Design review of a minibinder against a MobA-like NTP transferase domain

The target was a MobA-like NTP transferase domain-containing protein from Cyanophyceae, and the sequence used may be just one domain of it. The site centred on a hydrophobic strand near the N-terminus, with helices and loops on either side.

Target sequence: MNKSIGIIILAAGASTRLGQPKQLLIYKGNSLIFNTVEIAVNSGCSPIIVVLGAYGNLILPEISNLPVKIVENYDWQEGMNTSIRAGINTLQTTQ

Starting binder, 84 residues: QNIEELPKIFFRAGNKYIFLQGYLNDGQLVVVFIFAFEPETDEPDKKVFKRVVKKLKKKEDKKEIKQLKKLYNGIKKLAEDLSQ

All structures and changes in binding described here were predictions, not measurements. In the starting model, the binder's fourth strand paired with the target backbone at G6, I8 and L10, while its second helix lay across I7, I39 and S43. Labels such as these always denote target residues, and binder residues are identified by position. Each variant was made from the reference, the best design so far, and compared with it.

1. The first replacement was F to D at position 37, in a loop where the phenylalanine had rested on the target's L18 and K22. It was predicted to improve binding greatly, and the variant became the reference. The aspartate only grazed T16, R17 and K22. A small acidic residue probably suited this basic patch better than a ring, although no salt bridge formed.

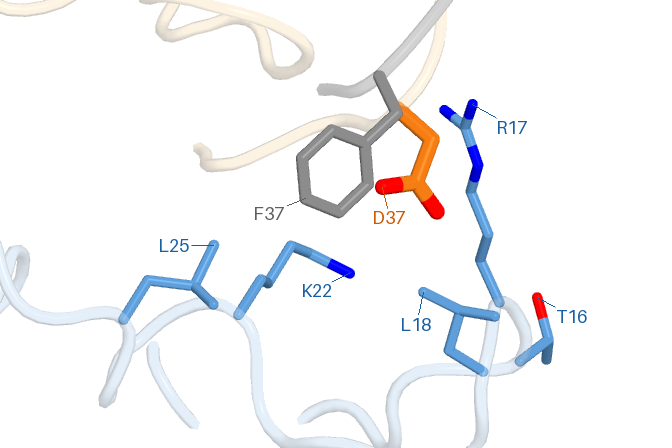
F to D at position 37 beside T16, R17, L18 and K22, with the old side chain gray, the new one orange and target residues blue. In every panel, a dashed line is a polar contact in that particular model; the discussion ignores those that don't recur across predictions.

2. F to A at position 33 removed a fourth-strand ring that had contacted I7, I9 and T36. Swapping in alanine was predicted to leave about as good a binder, so the reference stood. Alanine still touched I9 and kept the backbone hydrogen bonds to I8 and L10, suggesting that strand pairing mattered more here than the ring.

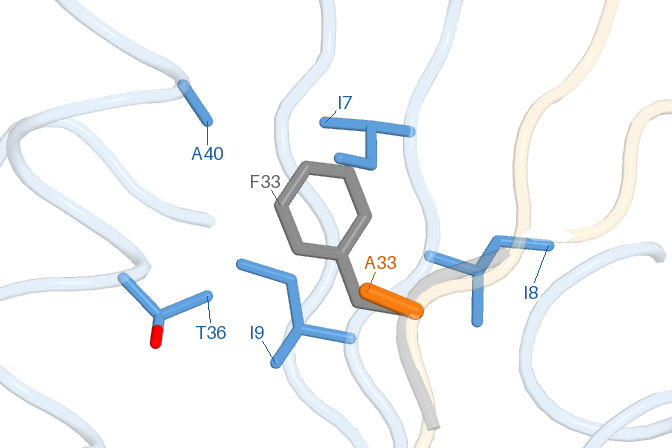
F to A at position 33, with target residues I7, I8, I9 and T36.

3. F to K at position 35 changed a fourth-strand residue nestled among I9, K22, Q23, L32, I33 and T36. With lysine installed, the design was modelled as a far inferior binder and was dropped. Of those contacts, only K22 remained. The likely costs were lost hydrophobic packing and a positive charge placed beside another.

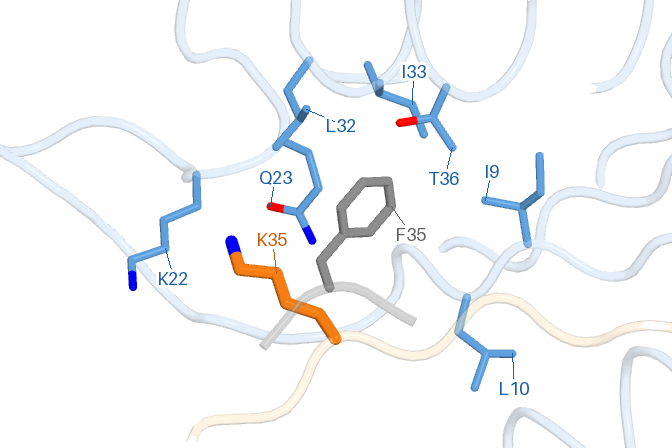
F to K at position 35, among the target's I9, K22, Q23, L32, I33 and T36.

4. I to L at position 34 reshaped a fourth-strand side chain that had touched M80. The replacement was computed to weaken binding and was not kept. Leucine reached both L10 and M80, while neighbouring position 35 lost its contact with I9. Its differently branched bulk may have fitted awkwardly against the target.

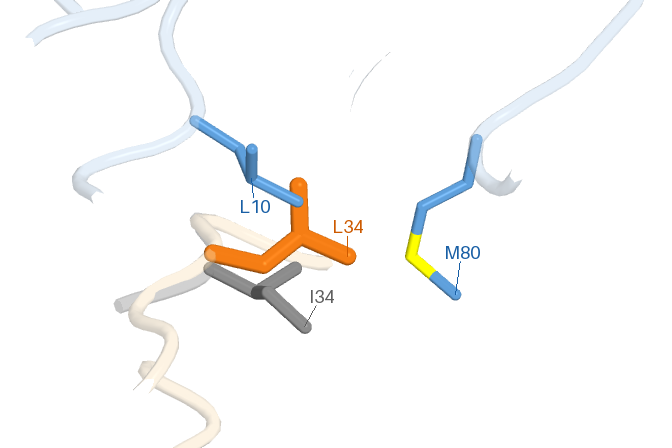
I to L at position 34, next to the target's L10 and M80.

5. V to I at position 31 enlarged a fourth-strand residue that had lain against I5 and paired with the backbone of G6 and I8. Swapping in isoleucine was expected to give a comparable binder, and valine stayed. The contacts were unchanged, so the extra methyl group apparently added nothing useful.

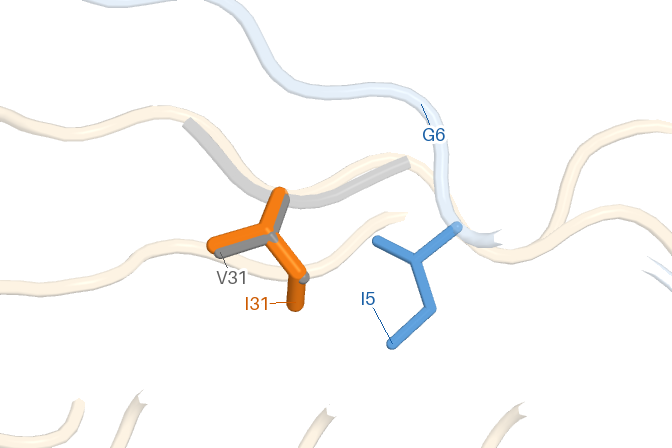
V to I at position 31, with target residues I5 and G6.

6. F to K at position 33 put a charge in place of the ring that had met I7, I9 and T36. With lysine there, the variant was predicted to be an inferior binder and was set aside. Backbone pairing survived, but the side chain touched only T36, and position 35 lost packing too. Since alanine had been tolerated, the probable cause was charge in hydrophobic surroundings.

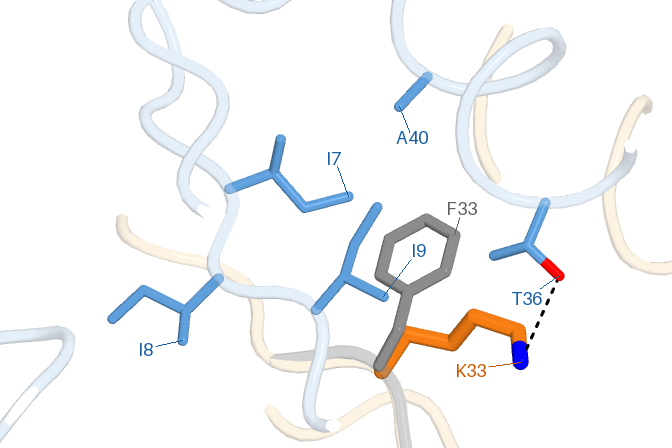
F to K at position 33, near the target's I7, I9, T36 and A40.

7. L to A at position 71 shortened a second-helix residue that had sat among I5, I7, A40, S43 and C45. This was predicted to weaken binding greatly, and leucine was retained. Alanine only brushed I7, I39 and S43, and the binder shifted on the target, losing strand contacts as well. The leucine appeared to anchor the whole arrangement.

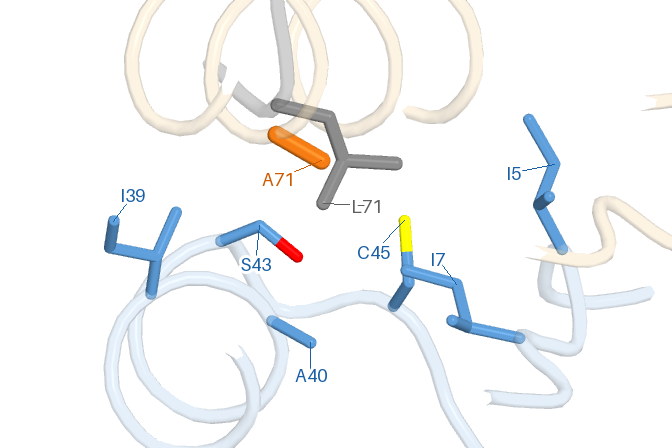
L to A at position 71, among the target's I5, I7, I39, A40, S43 and C45.

8. Q to N at position 67 trimmed a second-helix amide that had touched C45 and hydrogen-bonded to S4 and the backbone of I5 and G44. Swapping in asparagine left predicted binding about the same, and the reference was unchanged. Asparagine lay against S43 and G44 and kept the bond to G44. A new bond from position 64 to the I5 backbone may have compensated for its shorter reach.

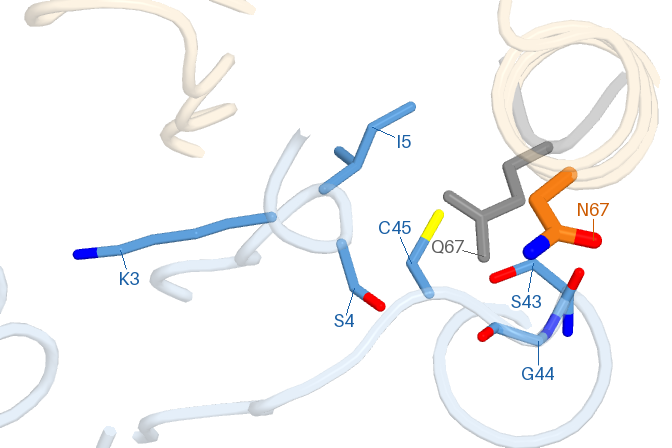
Q to N at position 67, with target residues S4, I5, S43, G44 and C45.

9. F to Y at position 35 added a hydroxyl to the ring surrounded by I9, K22, Q23, L32, I33 and T36. With tyrosine installed, the design was modelled as an equivalent binder and was not adopted. Tyrosine kept most of the packing, reached L10 and hydrogen-bonded to T36. Set beside the lysine result, this suggested that the ring was the useful feature.

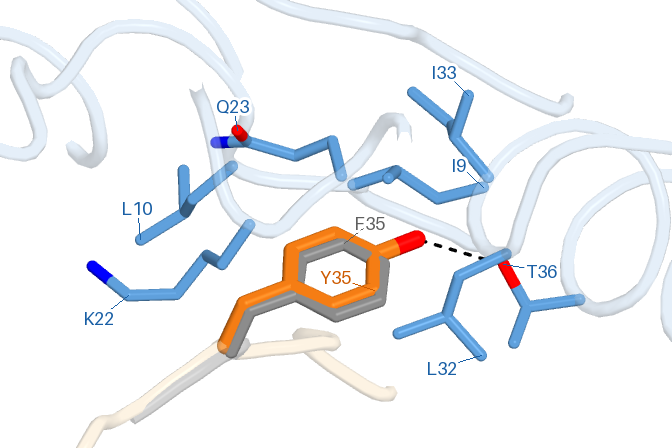
F to Y at position 35, among the target's I9, L10, K22, L32 and T36.

10. N to I at position 25 changed a third-strand residue that had made only glancing contact with Q92 in the reference. The replacement was predicted to improve binding and was carried forward. Isoleucine settled against I88 on a target helix, probably exchanging a marginal polar contact for a useful hydrophobic one. Its beta-branched shape also generally suits strands.

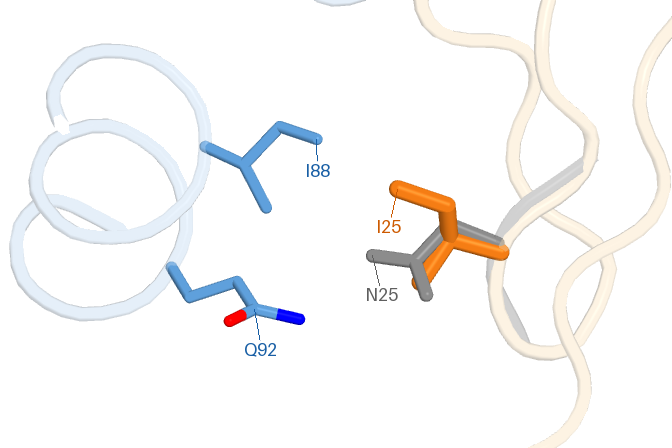
N to I at position 25, beside the target's I88 and Q92.

11. Q to M at position 67 removed the amide that had bonded to S4 and the backbone of I5 and G44. Swapping in methionine was computed to leave a similarly good binder, so glutamine stayed. Methionine fitted against S4, I5, G44 and C45 without hydrogen bonds. As with asparagine, glutamine's exact bonding pattern seemed dispensable.

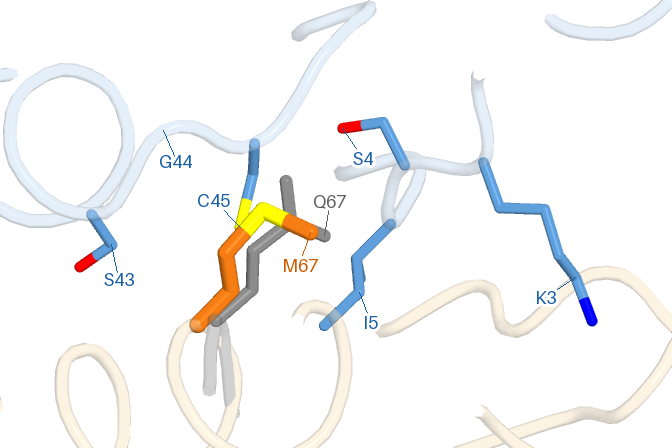
Q to M at position 67, with target residues S4, I5, G44 and C45.

12. E to D at position 64 shortened a second-helix acid that had leaned on K3 and I5. With aspartate in place, the variant was expected to be an equivalent binder, and the reference stood. Aspartate kept only the I5 contact, which implied that reaching K3 from here contributed little.

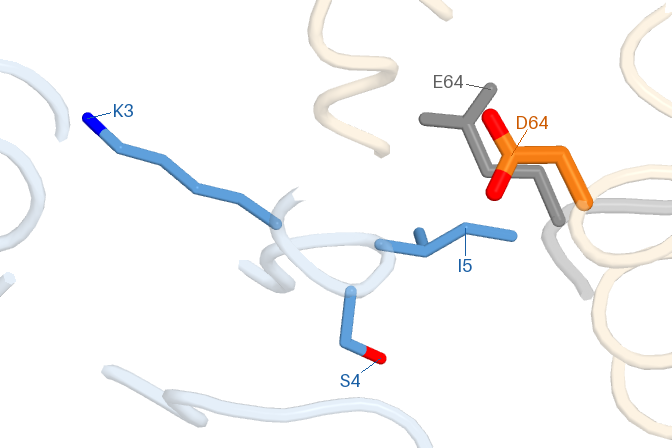
E to D at position 64, near the target's K3, S4 and I5.

13. I to G at position 34 removed a side chain that by then touched both L10 and M80. This was predicted to improve binding, and the variant became the reference. Glycine scarcely reached L10, but position 32 gained contact with I84, position 25 with Q92 and position 19 with M80. That last contact had also appeared with leucine, so it could not explain the gain alone. Removing bulk may have let the sheet settle more comfortably.

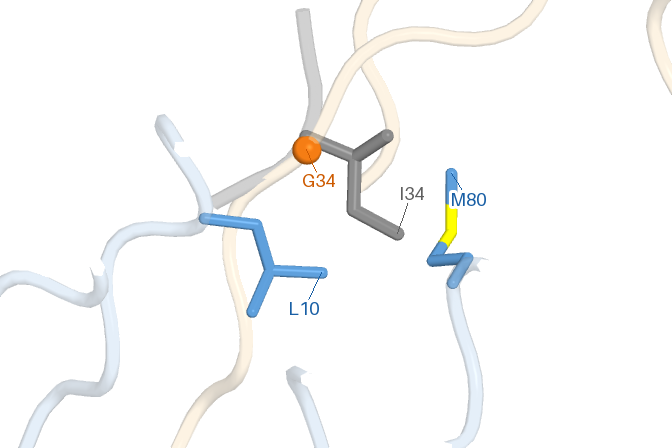
I to G at position 34, next to the target's L10 and M80.

14. L to V at position 82 altered the end of the second helix, where leucine had only skimmed Y27 and L32. Swapping in valine was predicted to leave a weaker binder, and it was not kept. Valine did contact Y27, while distant contacts with I84 and Q92 disappeared and others formed. These changes gave no clear explanation, though valine's low helix propensity may have contributed.

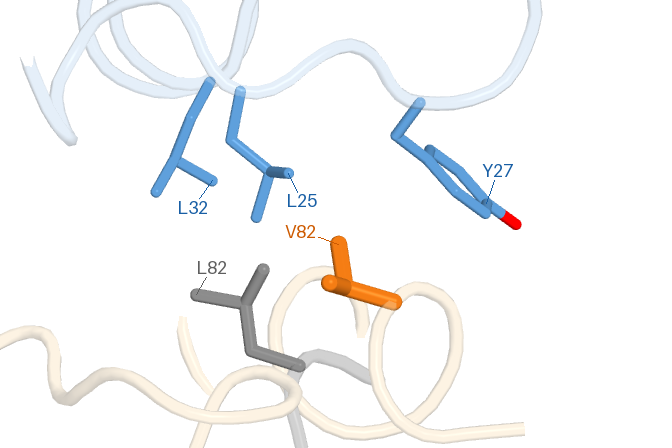
L to V at position 82, with target residues L25, Y27 and L32.

15. D to P at position 81 replaced a second-helix acid that had hydrogen-bonded to Y27 and formed a salt bridge with K28. With proline installed, the design was modelled as a roughly equivalent binder, and aspartate stayed. Proline made no lasting target contact, but position 13 now met Y27 and L32, perhaps offsetting the loss.

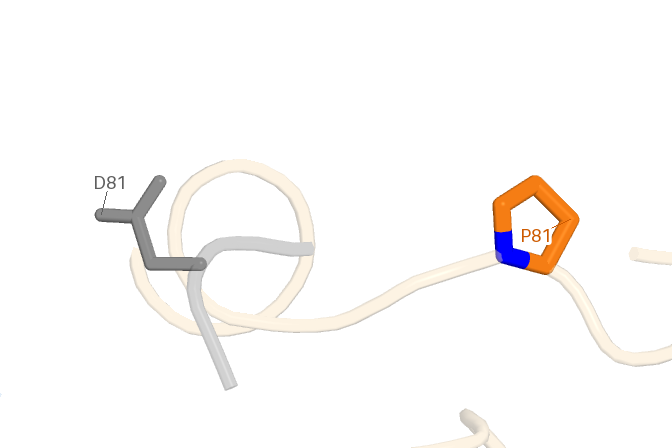
D to P at position 81, with the old binder laid onto the new pose and no target residue near enough to draw.

16. I to Y at position 75 enlarged a second-helix residue that had rested on I39. The replacement had no clear effect on computed binding and was not adopted. Tyrosine touched I7, T36 and I39 and hydrogen-bonded to the T36 backbone. The binder also lost contacts with K3, which may have cancelled any benefit.

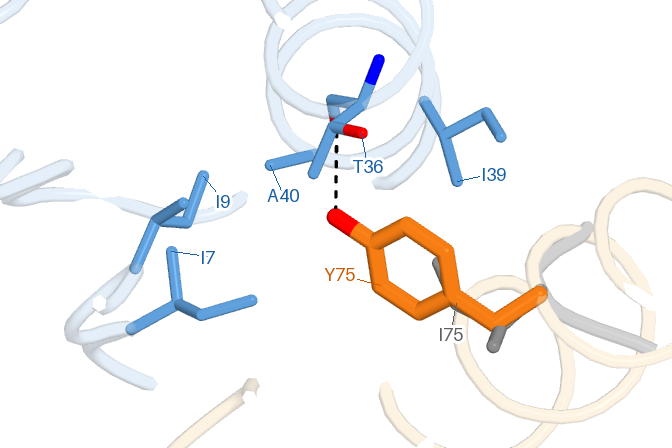
I to Y at position 75, among the target's I7, T36, I39 and A40.

17. Q to N at position 28 shortened a fourth-strand residue that had been loosely in touch with K3, S4, G6, S46, P47 and L91. Swapping in asparagine was expected to give a weaker binder, so glutamine was retained. Only a faint contact with K3 remained, suggesting that the side chain needed more length to reach the surrounding loops.

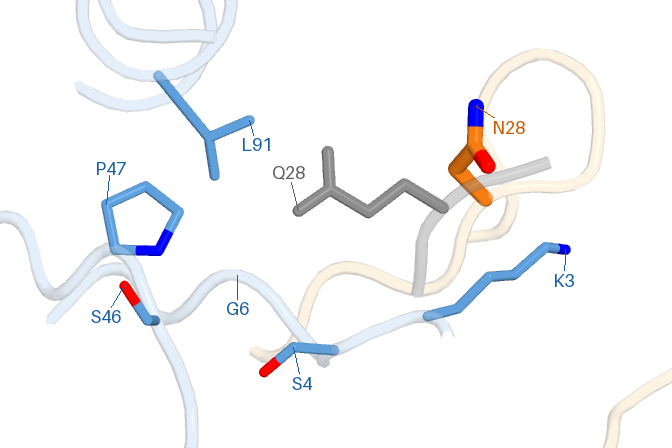
Q to N at position 28, with target residues K3, S4, S46, P47 and L91.

18. F to Y at position 33 added a hydroxyl to the ring then lying against I9 and T36. With tyrosine there, the variant was predicted to be an equivalent binder, and the reference stood. Both contacts persisted, as did the pairing with I8 and L10. The position again seemed tolerant of an uncharged replacement.

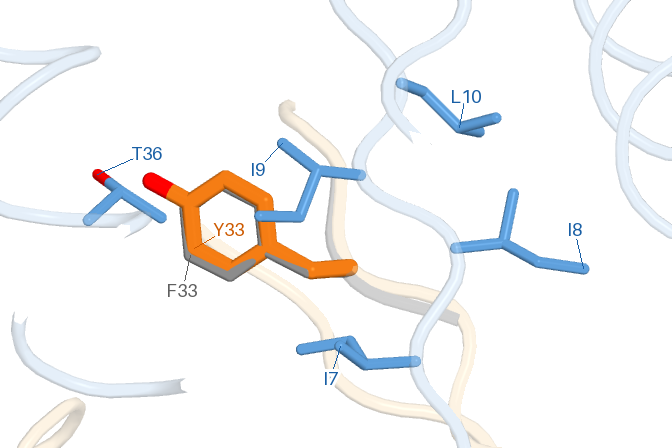
F to Y at position 33, near the target's I8, I9, L10 and T36.

19. Q to R at position 28 lengthened the side chain that had brushed K3, S4, G6, S46, P47 and L91. This was predicted to leave binding essentially unchanged and was not carried forward. Arginine hydrogen-bonded to the backbone of S4 and S46, while other binder contacts with N2 and K3 were lost. Together with the asparagine result, this suggested that glutamine's length was sufficient.

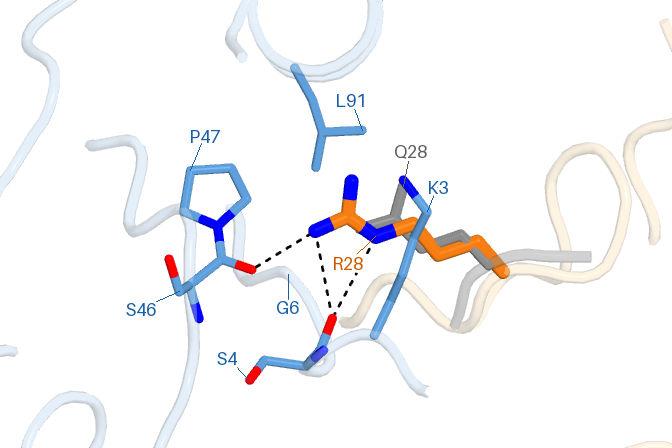
Q to R at position 28, with target residues K3, S4, S46, P47 and L91.

The best design overall was variant 13, which combined F to D at position 37, N to I at position 25 and I to G at position 34. It was predicted to bind far better than the starting design, and its interface was modelled with confidence.

Final binder: QNIEELPKIFFRAGNKYIFLQGYLIDGQLVVVFGFADEPETDEPDKKVFKRVVKKLKKKEDKKEIKQLKKLYNGIKKLAEDLSQ

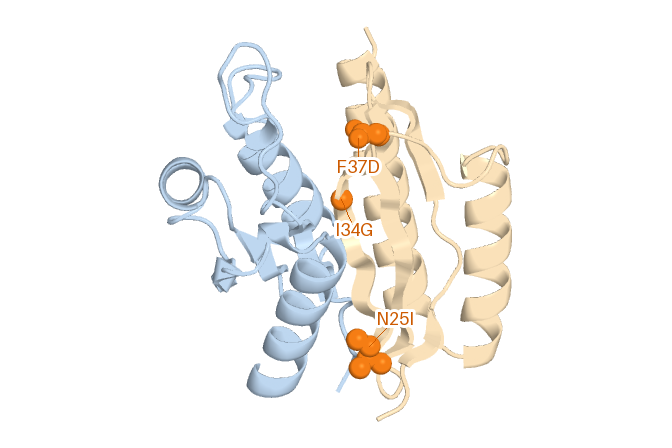
The whole final complex, with the target pale blue, the binder pale orange and the side chains that differ from the start as orange spheres.

The predictions favored a binder that paired its backbone with the target's G6, I8 and L10 through positions 29, 31 and 33, supported by two hydrophobic anchors. These were an aromatic ring at position 35, against K22 and L32, and leucine at position 71, against I7. Around that core, they favored isoleucine at position 25 facing I88, glycine at position 34 and aspartate at position 37 near the basic R17 and K22. Position 28 did best with a long polar side chain, either glutamine or arginine.

Positions 31, 64, 67, 75 and 81 tolerated the replacements tried, and extra hydrogen bonds from positions 28, 35 and 75 brought no predicted gain. The predictions favored avoiding lysine at positions 33 and 35, leucine at position 34, valine at position 82 and shortened side chains at positions 28 and 71. The largest computed losses came from giving up either hydrophobic anchor.